The binder covers a mostly helical surface of a DUF3562 domain-containing protein from Cupriavidus, where aromatic and aliphatic side chains lie among charged ones. The target sequence may be a single domain of that protein.

Target: MKHDSDEGRELEIRNVLINKWDPIGIKDVPEARDEYDSYIPAILELIERGADLDVLSSYLVWVEAERIGLPVRLAIAKEVANELLTHNRSH

Starting nanobody: QVQLQESGGGLVQPGGSLRLSCAASGSSSTIVFMGWYRQAPGKQRELVAAIFVLGVGEYADSVKGRFTISRDNAKNTVYLQMNSLKPEDTAVYYCTAIELLSPSNYWGQGTQVTVSS

In silico complex, binder last:
């Protein structure tokens, strides 16, 4: 397989999740940089299947509410989803 | 308001299979998420499996490889195929659904799954 952007896409997504989304508040904890890694495969698959802003935002708020158990932050989820789509969707 | 109707629970021997179904009605927008949680006596409710409108599925570690979630978007119906059942899978299984951009889940009444000799 030859896709030199795959590792770059995963790192880019990790950085956005840590620096922009960060619902748990762990961006300043170096040992926790992989805290959100389990969500990266689903995010990549949603993008590859053509998720729009609303669908990807819905995934992020679902994770906040149902996987992590925190209050939903829809406005932040939309900003994060938009950044993820801008950097990772080829159009 | 979304209403969820579950079916397919029951009593089964270890190693057996069951197929759960859950139909959603009354939605005013796209149901973006459908899934299953379960709760055994004395335990907290836990995610079993969920599936997005685009077919992206997630599973609890304890059921990976044994359970398969699928969805019929035309019917707003989610299915849980449960194979290689173990006594530890005994629980009430609850269907859930989330409408697009909604912070709140809708929940079914639950269906009992009992895995026993």
């Amino acid at each position: 397989m030859k896709h030199d952007s795959d590792e770059g896409r995963e790192l880019e997504i990790r950085n956005v999740l840590i620096n922009k989304w960060d619902p748990i508040g762990i961006k300043d904890v170096p040992e926790a940089r992989d805290e959100y890694d389990s969500y990266i495969p689903a995010i990549l698959e949603l993008i590859e299947r053509g998720a729009d802003l609303d669908v990807l935002s819905s995934y992020l708020v679902w994770v906040e509410a149902e996987r992590i158990g925190l209050p939903v932050r829809l406005a932040i989820a939309k900003e994060v989803a938009n950044e993820l789509l801008t950097h990772n969707r080829s159009h | 308001q979304v209403q969820l109707q579950e079916s397919g629970g029951g009593l089964v021997q270890p190693g057996g299979s069951l197929r759960l179904s859950c139909a959603a009605s009354g939605s005013s927008s796209t149901i973006v998420f459908m899934g299953w949680y379960r709760q055994a006596p004395g335990k907290q409710r836990e995610l079993v499996a969920a599936i997005f409108v685009l077919g992206v599925g997630e599973y609890a570690d304890s059921v990976k490889g044994r359970f398969t979630i699928s969805r019929d978007n035309a019917k707003n119906t989610v299915y849980l195929q449960m194979n290689s059942l173990k006594p530890e899978d005994t629980a009430v299984y609850y269907c859930t659904a989330i409408e697009l951009l909604s912070p709140s889940n809708y929940w079914g009444q639950g269906t009992q799954v009992t895995v026993s000799s």

Residues are numbered sequentially along each chain, without an antibody numbering scheme. All structures are predicted, and every effect comes from comparing modelled interfaces, with nothing measured. Each mutant is made from the running best and judged against it.

## Mutant 1

What do Leu54Val and Glu58Thr do together in the binder's CDR2 loop?

Result: The mutant ranks far worse, and no reliable binding pose emerges. Leu54 normally rests against the target's Arg49 and Ala51, with a backbone hydrogen bond to Arg49. Glu58 touches the target's Trp62, hydrogen-bonds to Tyr59 and forms a salt bridge with Arg67. Both replacements are shorter and threonine is uncharged, but their effects cannot be separated here.

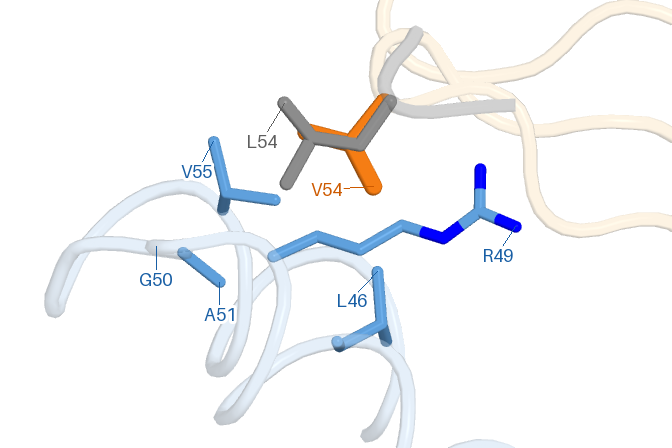
Leu54Val is overlaid on the earlier pose near target Leu46, Arg49 and Ala51, with the old side chain gray, the new one orange and target residues blue. Here and below, any dashes link polar atoms that lie close in one sampled model; only those that persist from model to model count as bonds in the text.

## Mutant 2

How does the binder respond to Leu101Lys in CDR3?

Result: The modelled interaction gets weaker, and the binder's placement becomes uncertain. Leu101 lies against the target's Asp54 and Lys78 while its backbone hydrogen-bonds to Ser58. Lysine might pair with that aspartate, but it also brings a positive charge near Lys78 and gives up leucine's branched shape.

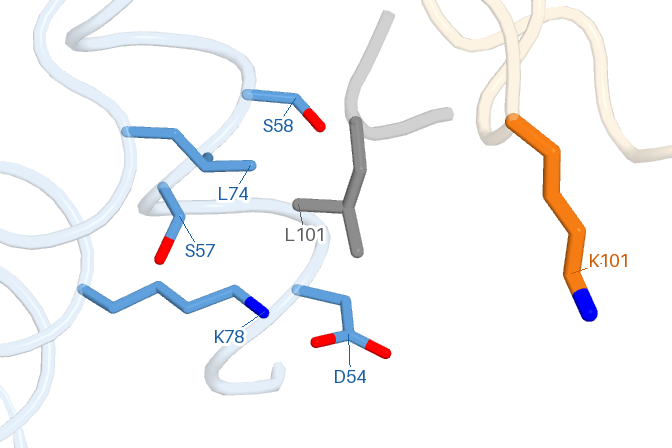
Leu101Lys is overlaid on the earlier pose beside target Asp54, Ser58 and Lys78.

## Mutant 3

What happens with Leu54Tyr in CDR2?

Result: This mutation is computed to be unfavorable, leaving no dependable pose. A long, rigid ring may be a poor match for the place leucine fills beside the target's Arg49 and Ala51.

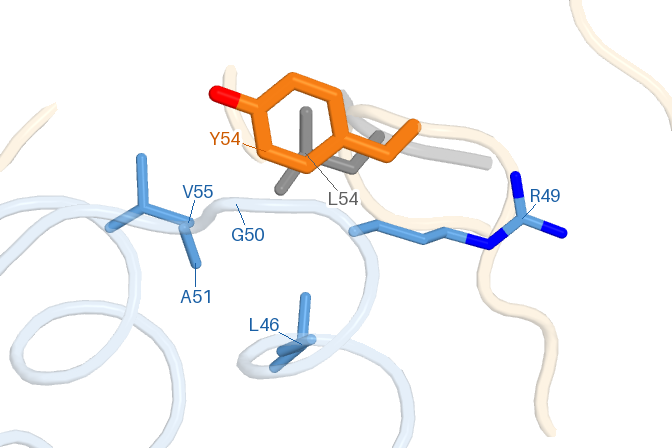
Leu54Tyr is shown near target Leu46, Arg49 and Ala51.

## Mutant 4

What is the effect of Glu58Met in CDR2?

Result: The mutant ranks worse and cannot be placed with confidence. Methionine is about as long as glutamate, but it forms no salt bridge with the target's Arg67 and is a poor hydrogen-bond partner for Tyr59. Like the threonine tried earlier, it lacks the carboxylate, which is probably what this site needs.

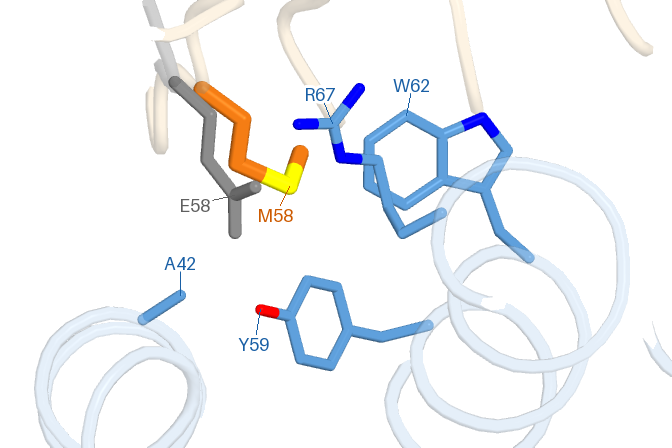
Glu58Met is shown with target Tyr59, Trp62 and Arg67.

## Mutant 5

How does Asn105Leu in CDR3 fare?

Result: The ranking is essentially unchanged, so Asn105 stays. Both side chains lean on the target's Glu66, suggesting that this contact depends little on polarity.

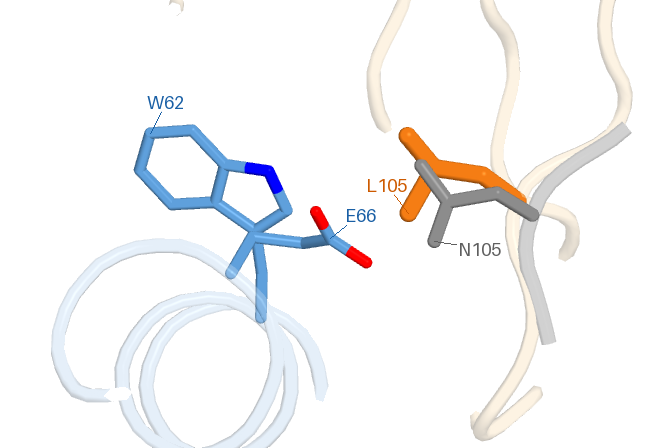
Asn105Leu is shown beside target Trp62 and Glu66.

## Mutant 6

What follows from Phe52His in CDR2?

Result: The modelled interaction holds about level, and the mutation is not adopted. Phenylalanine touches the target's Leu46 and Tyr59, whereas histidine touches Leu46 and Val55. Elsewhere, the binder's Leu54 reaches the target's Val55, and Asn105 trades packing against Glu66 for a hydrogen bond to it. A large hydrophobic ring seems dispensable here.

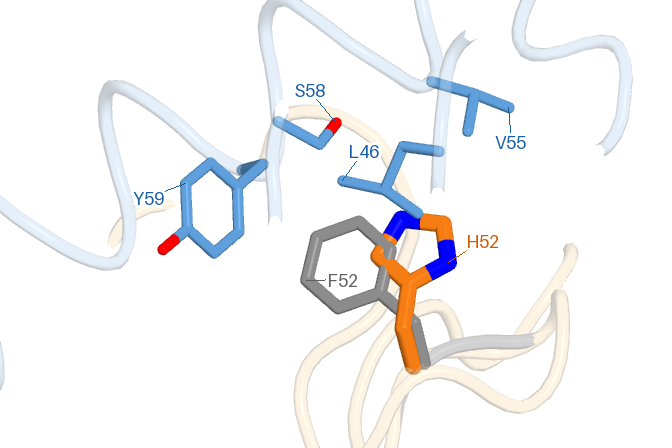
Phe52His is shown among target Leu46, Val55 and Tyr59.

## Mutant 7

What does Ile98Asn do in CDR3?

Result: This mutant ranks better and becomes the running best. Isoleucine sits against the target's Trp62, which asparagine only grazes. Meanwhile, the binder's Val53 meets the target's Val55, and Asn105 gains a hydrogen bond to the target's Glu66. The benefit may come from the loops settling differently, although the same hydrogen bond appeared with Phe52His without a net gain.

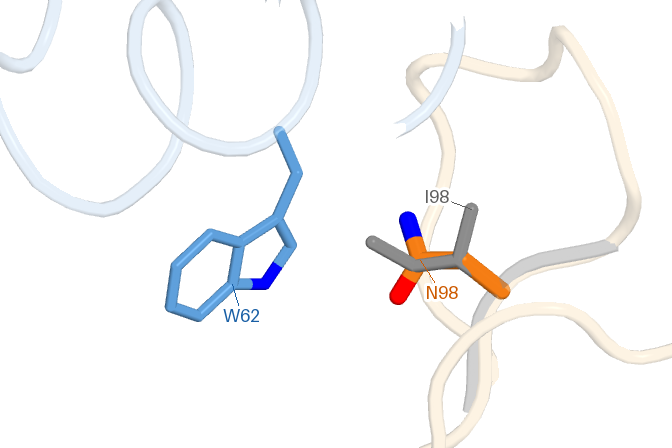
Ile98Asn is shown next to target Trp62.

## Mutant 8

How do Val32Gln in CDR1 and Leu54Asp in CDR2 act together?

Result: The pair is computed to be strongly unfavorable, with no trustworthy pose. In the running best, Val32 touches the target's Ser58, and Leu54 nestles against Leu46, Arg49 and Ala51. Both mutations put polar groups where hydrocarbon was packed, and this mutant alone cannot apportion the loss.

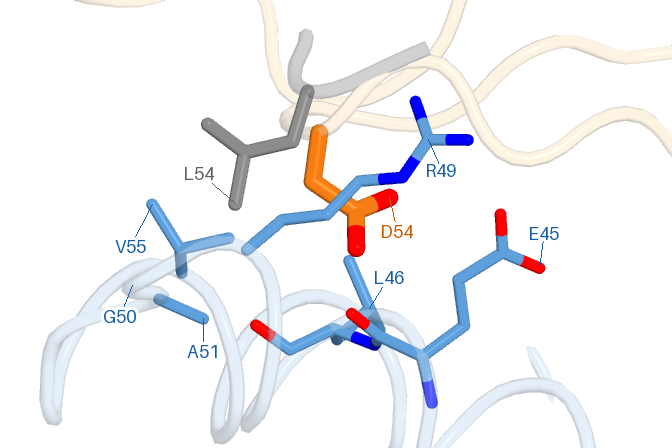
Leu54Asp is overlaid on the earlier pose near target Leu46, Arg49 and Ala51.

## Mutant 9

What comes of Phe33Ile in CDR1?

Result: The modelled interaction gets stronger, and Ile33 joins Asn98 in the running best. Isoleucine keeps phenylalanine's contact with the target's Trp62. The binder's framework residue Leu47 now meets that tryptophan too, and Glu58 settles against the target's Ala42 and Tyr59. A smaller hydrophobic side chain may let these neighbors approach more closely.

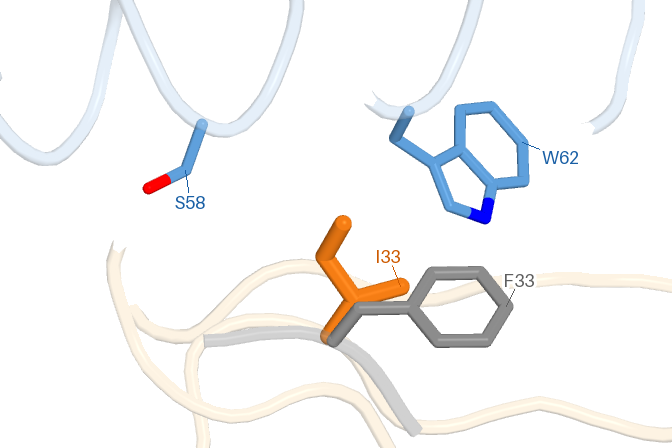
Phe33Ile is shown with target Ser58 and Trp62.

## Mutant 10

What does the binder's Leu54Asp do by itself?

Result: It ranks far worse. Aspartate keeps the backbone hydrogen bond to the target's Arg49 and still touches Leu46 and Arg49, but it loses Ala51 and forms no salt bridge with the arginine. Holding a charge against nonpolar Leu46 is probably costly. Taken with the valine and tyrosine mutants, this suggests that the site suits both leucine's shape and its hydrophobicity.

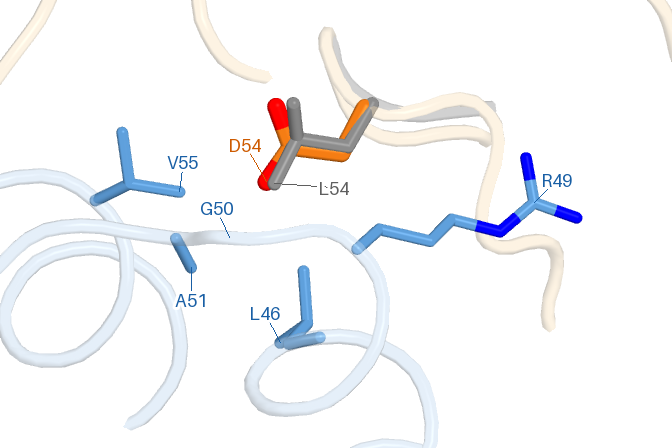
Leu54Asp is shown among target Leu46, Arg49 and Ala51.

## Mutant 11

How does Leu100Tyr in CDR3 affect the design?

Result: The mutation is computed to be unfavorable. Tyrosine lies against the target's Asp54 and Val55 just as leucine does, so the contacts do not explain the decline. The ring's bulk may be awkward here.

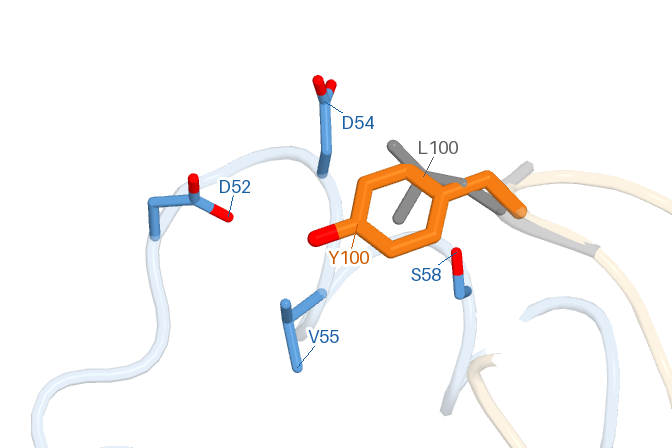
Leu100Tyr is shown near target Asp54, Val55 and Ser58.

## Mutant 12

What happens when CDR3 carries Pro103Val?

Result: The mutant ranks about level, and proline is retained. Either residue offers a small nonpolar surface to the target's Val72, so proline's backbone constraint appears unnecessary.

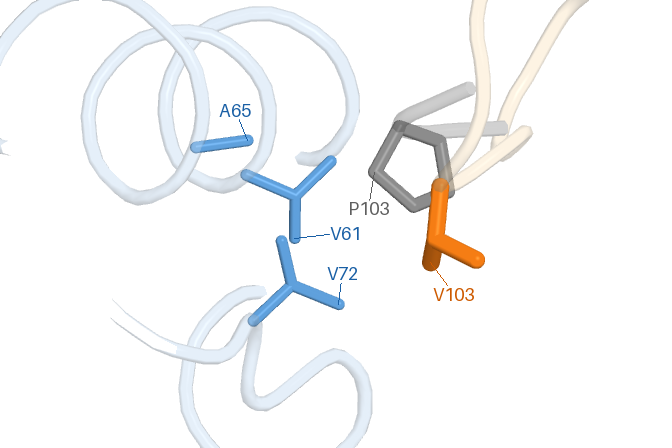
Pro103Val is shown with target Val61, Ala65 and Val72.

## Mutant 13

What is the effect of Val53Pro in CDR2?

Result: The change is computed to be roughly neutral and is not carried forward. Proline preserves valine's contact with the target's Val55. Nearby, the binder's Ile33 gains the target's Ser58 and Leu54 gains Gly50, while Glu58 shifts from Ala42 to Trp62. The binder's Val32 loses the target's Val55 and Ser58, and these gains and losses seem to cancel.

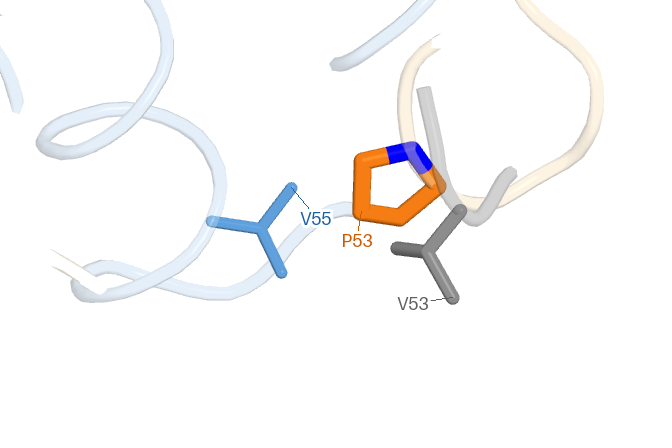
Val53Pro is shown beside target Val55.

## Mutant 14

How do Phe52Thr and Gly55Ser fare together in CDR2?

Result: The pair is computed to be favorable, and both mutations enter the running best. At position 52, phenylalanine's contacts with the target's Tyr59 and Trp62 give way to threonine's with Leu46. Gly55 only brushes the target's Arg49, whereas Ser55 makes a backbone hydrogen bond to it. The binder's Val32 also loses touch with the target's Val55. The new bond may steady the loop, but neither mutation is tested alone.

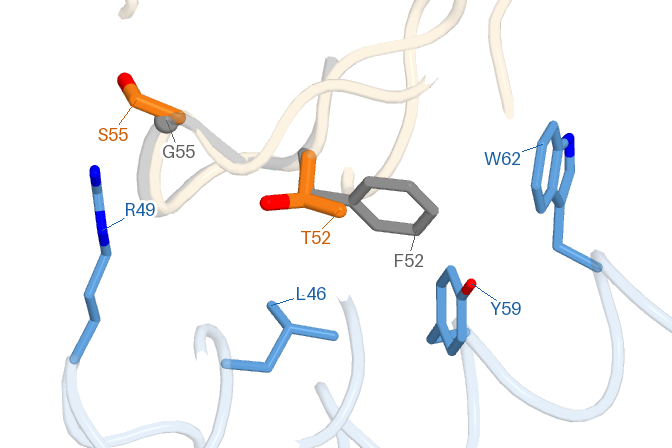
Phe52Thr and Gly55Ser are shown with target Leu46, Arg49, Tyr59 and Trp62.

## Mutant 15

What do Ile33Arg in CDR1 and Leu101Lys in CDR3 do in combination?

Result: The modelled interaction gets much weaker, and no convincing pose remains. Arginine puts a long, charged side chain where Ile33 meets the target's Tyr59 and Trp62. Lysine again replaces the leucine lying against the target's Asp54 and Lys78. Leu101Lys was unfavorable alone in an earlier design, so arginine's share is uncertain.

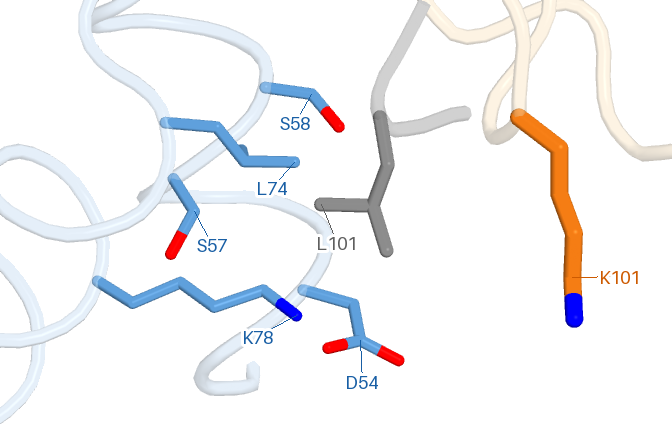
Leu101Lys is overlaid on the earlier pose near target Asp54, Ser58 and Lys78.

## Mutant 16

How does the design respond to Leu100Lys in CDR3?

Result: Its ranking barely moves, and Leu100 stays. Lysine keeps leucine's contact with the target's Asp54 and adds a salt bridge to it, but loses Val55. The charge pair plausibly offsets the lost hydrophobic contact, and a flexible chain may fit more easily than tyrosine's ring.

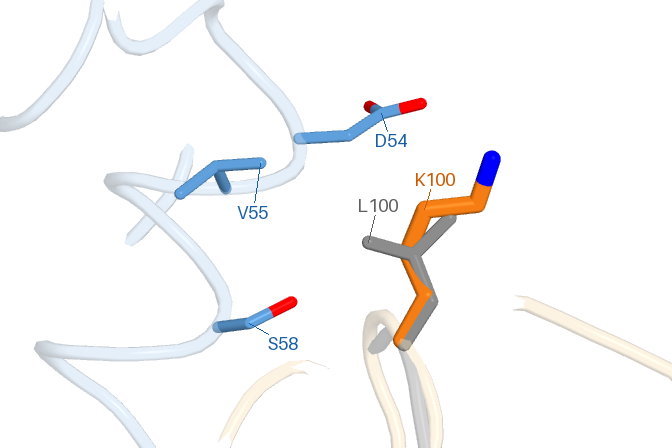
Leu100Lys is shown beside target Asp54, Val55 and Ser58.

## Mutant 17

What follows from pairing Leu100Phe with Leu101Ile in CDR3?

Result: The mutant ranks far worse. Phe100 still touches the target's Asp54 and Val55, but Ile101 makes no lasting contact, giving up leucine's packing against Asp54 and Lys78 and its backbone hydrogen bond to the target's Ser58. Isoleucine branches closer to the backbone, which may disturb the fit. Phenylalanine could also contribute, since tyrosine at that position was unfavorable.

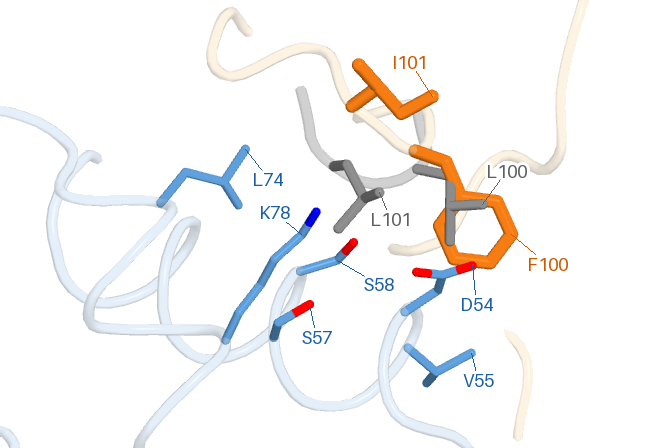
Leu100Phe and Leu101Ile are shown with target Asp54, Val55, Ser58 and Lys78.

## The final design

The best design overall is mutant 14, carrying Phe33Ile, Phe52Thr, Gly55Ser and Ile98Asn. It ranks far better than the starting nanobody, and its interface is predicted with confidence.

Final sequence: QVQLQESGGGLVQPGGSLRLSCAASGSSSTIVIMGWYRQAPGKQRELVAAITVLSVGEYADSVKGRFTISRDNAKNTVYLQMNSLKPEDTAVYYCTANELLSPSNYWGQGTQVTVSS

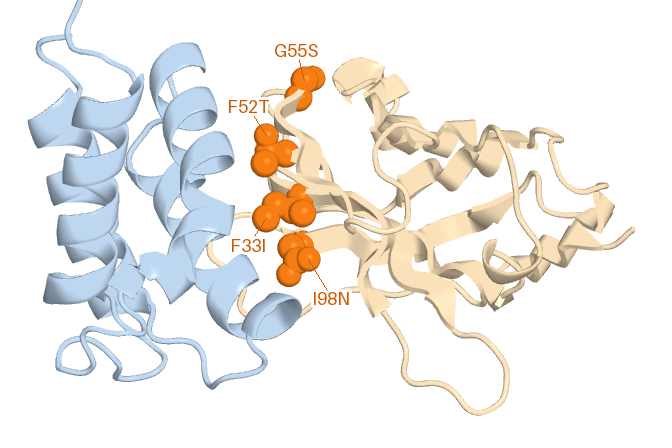
The final complex is shown with the target pale blue, the binder pale orange and the side chains that differ from the start as orange spheres.

## What does this target want from a binder?

The predictions favor leucine at binder position 54, against the target's Leu46, Arg49 and Ala51, and at position 101, against the target's Asp54 and Lys78. Each also places a backbone hydrogen bond. At binder position 58 they favor glutamate, which engages the target's Tyr59 and Arg67. Every mutant that alters one of these positions ranks worse.

Around the target's Trp62, the predictions prefer less bulk, with isoleucine at binder position 33 and asparagine at 98. In CDR2 they favor Thr52 and Ser55 as a pair. The binder's Tyr37, Leu47 and Val56 also contact the target, but their requirements are untested.

Binder positions 53, 103 and 105 tolerate the replacements tried, and position 100 accepts leucine or lysine. The predictions argue against aromatic rings at 54 and 100, aspartate at 54, lysine at 101 and removing the charge at 58. An opposite charge nearby on the target is not enough reason to replace a well-fitted leucine.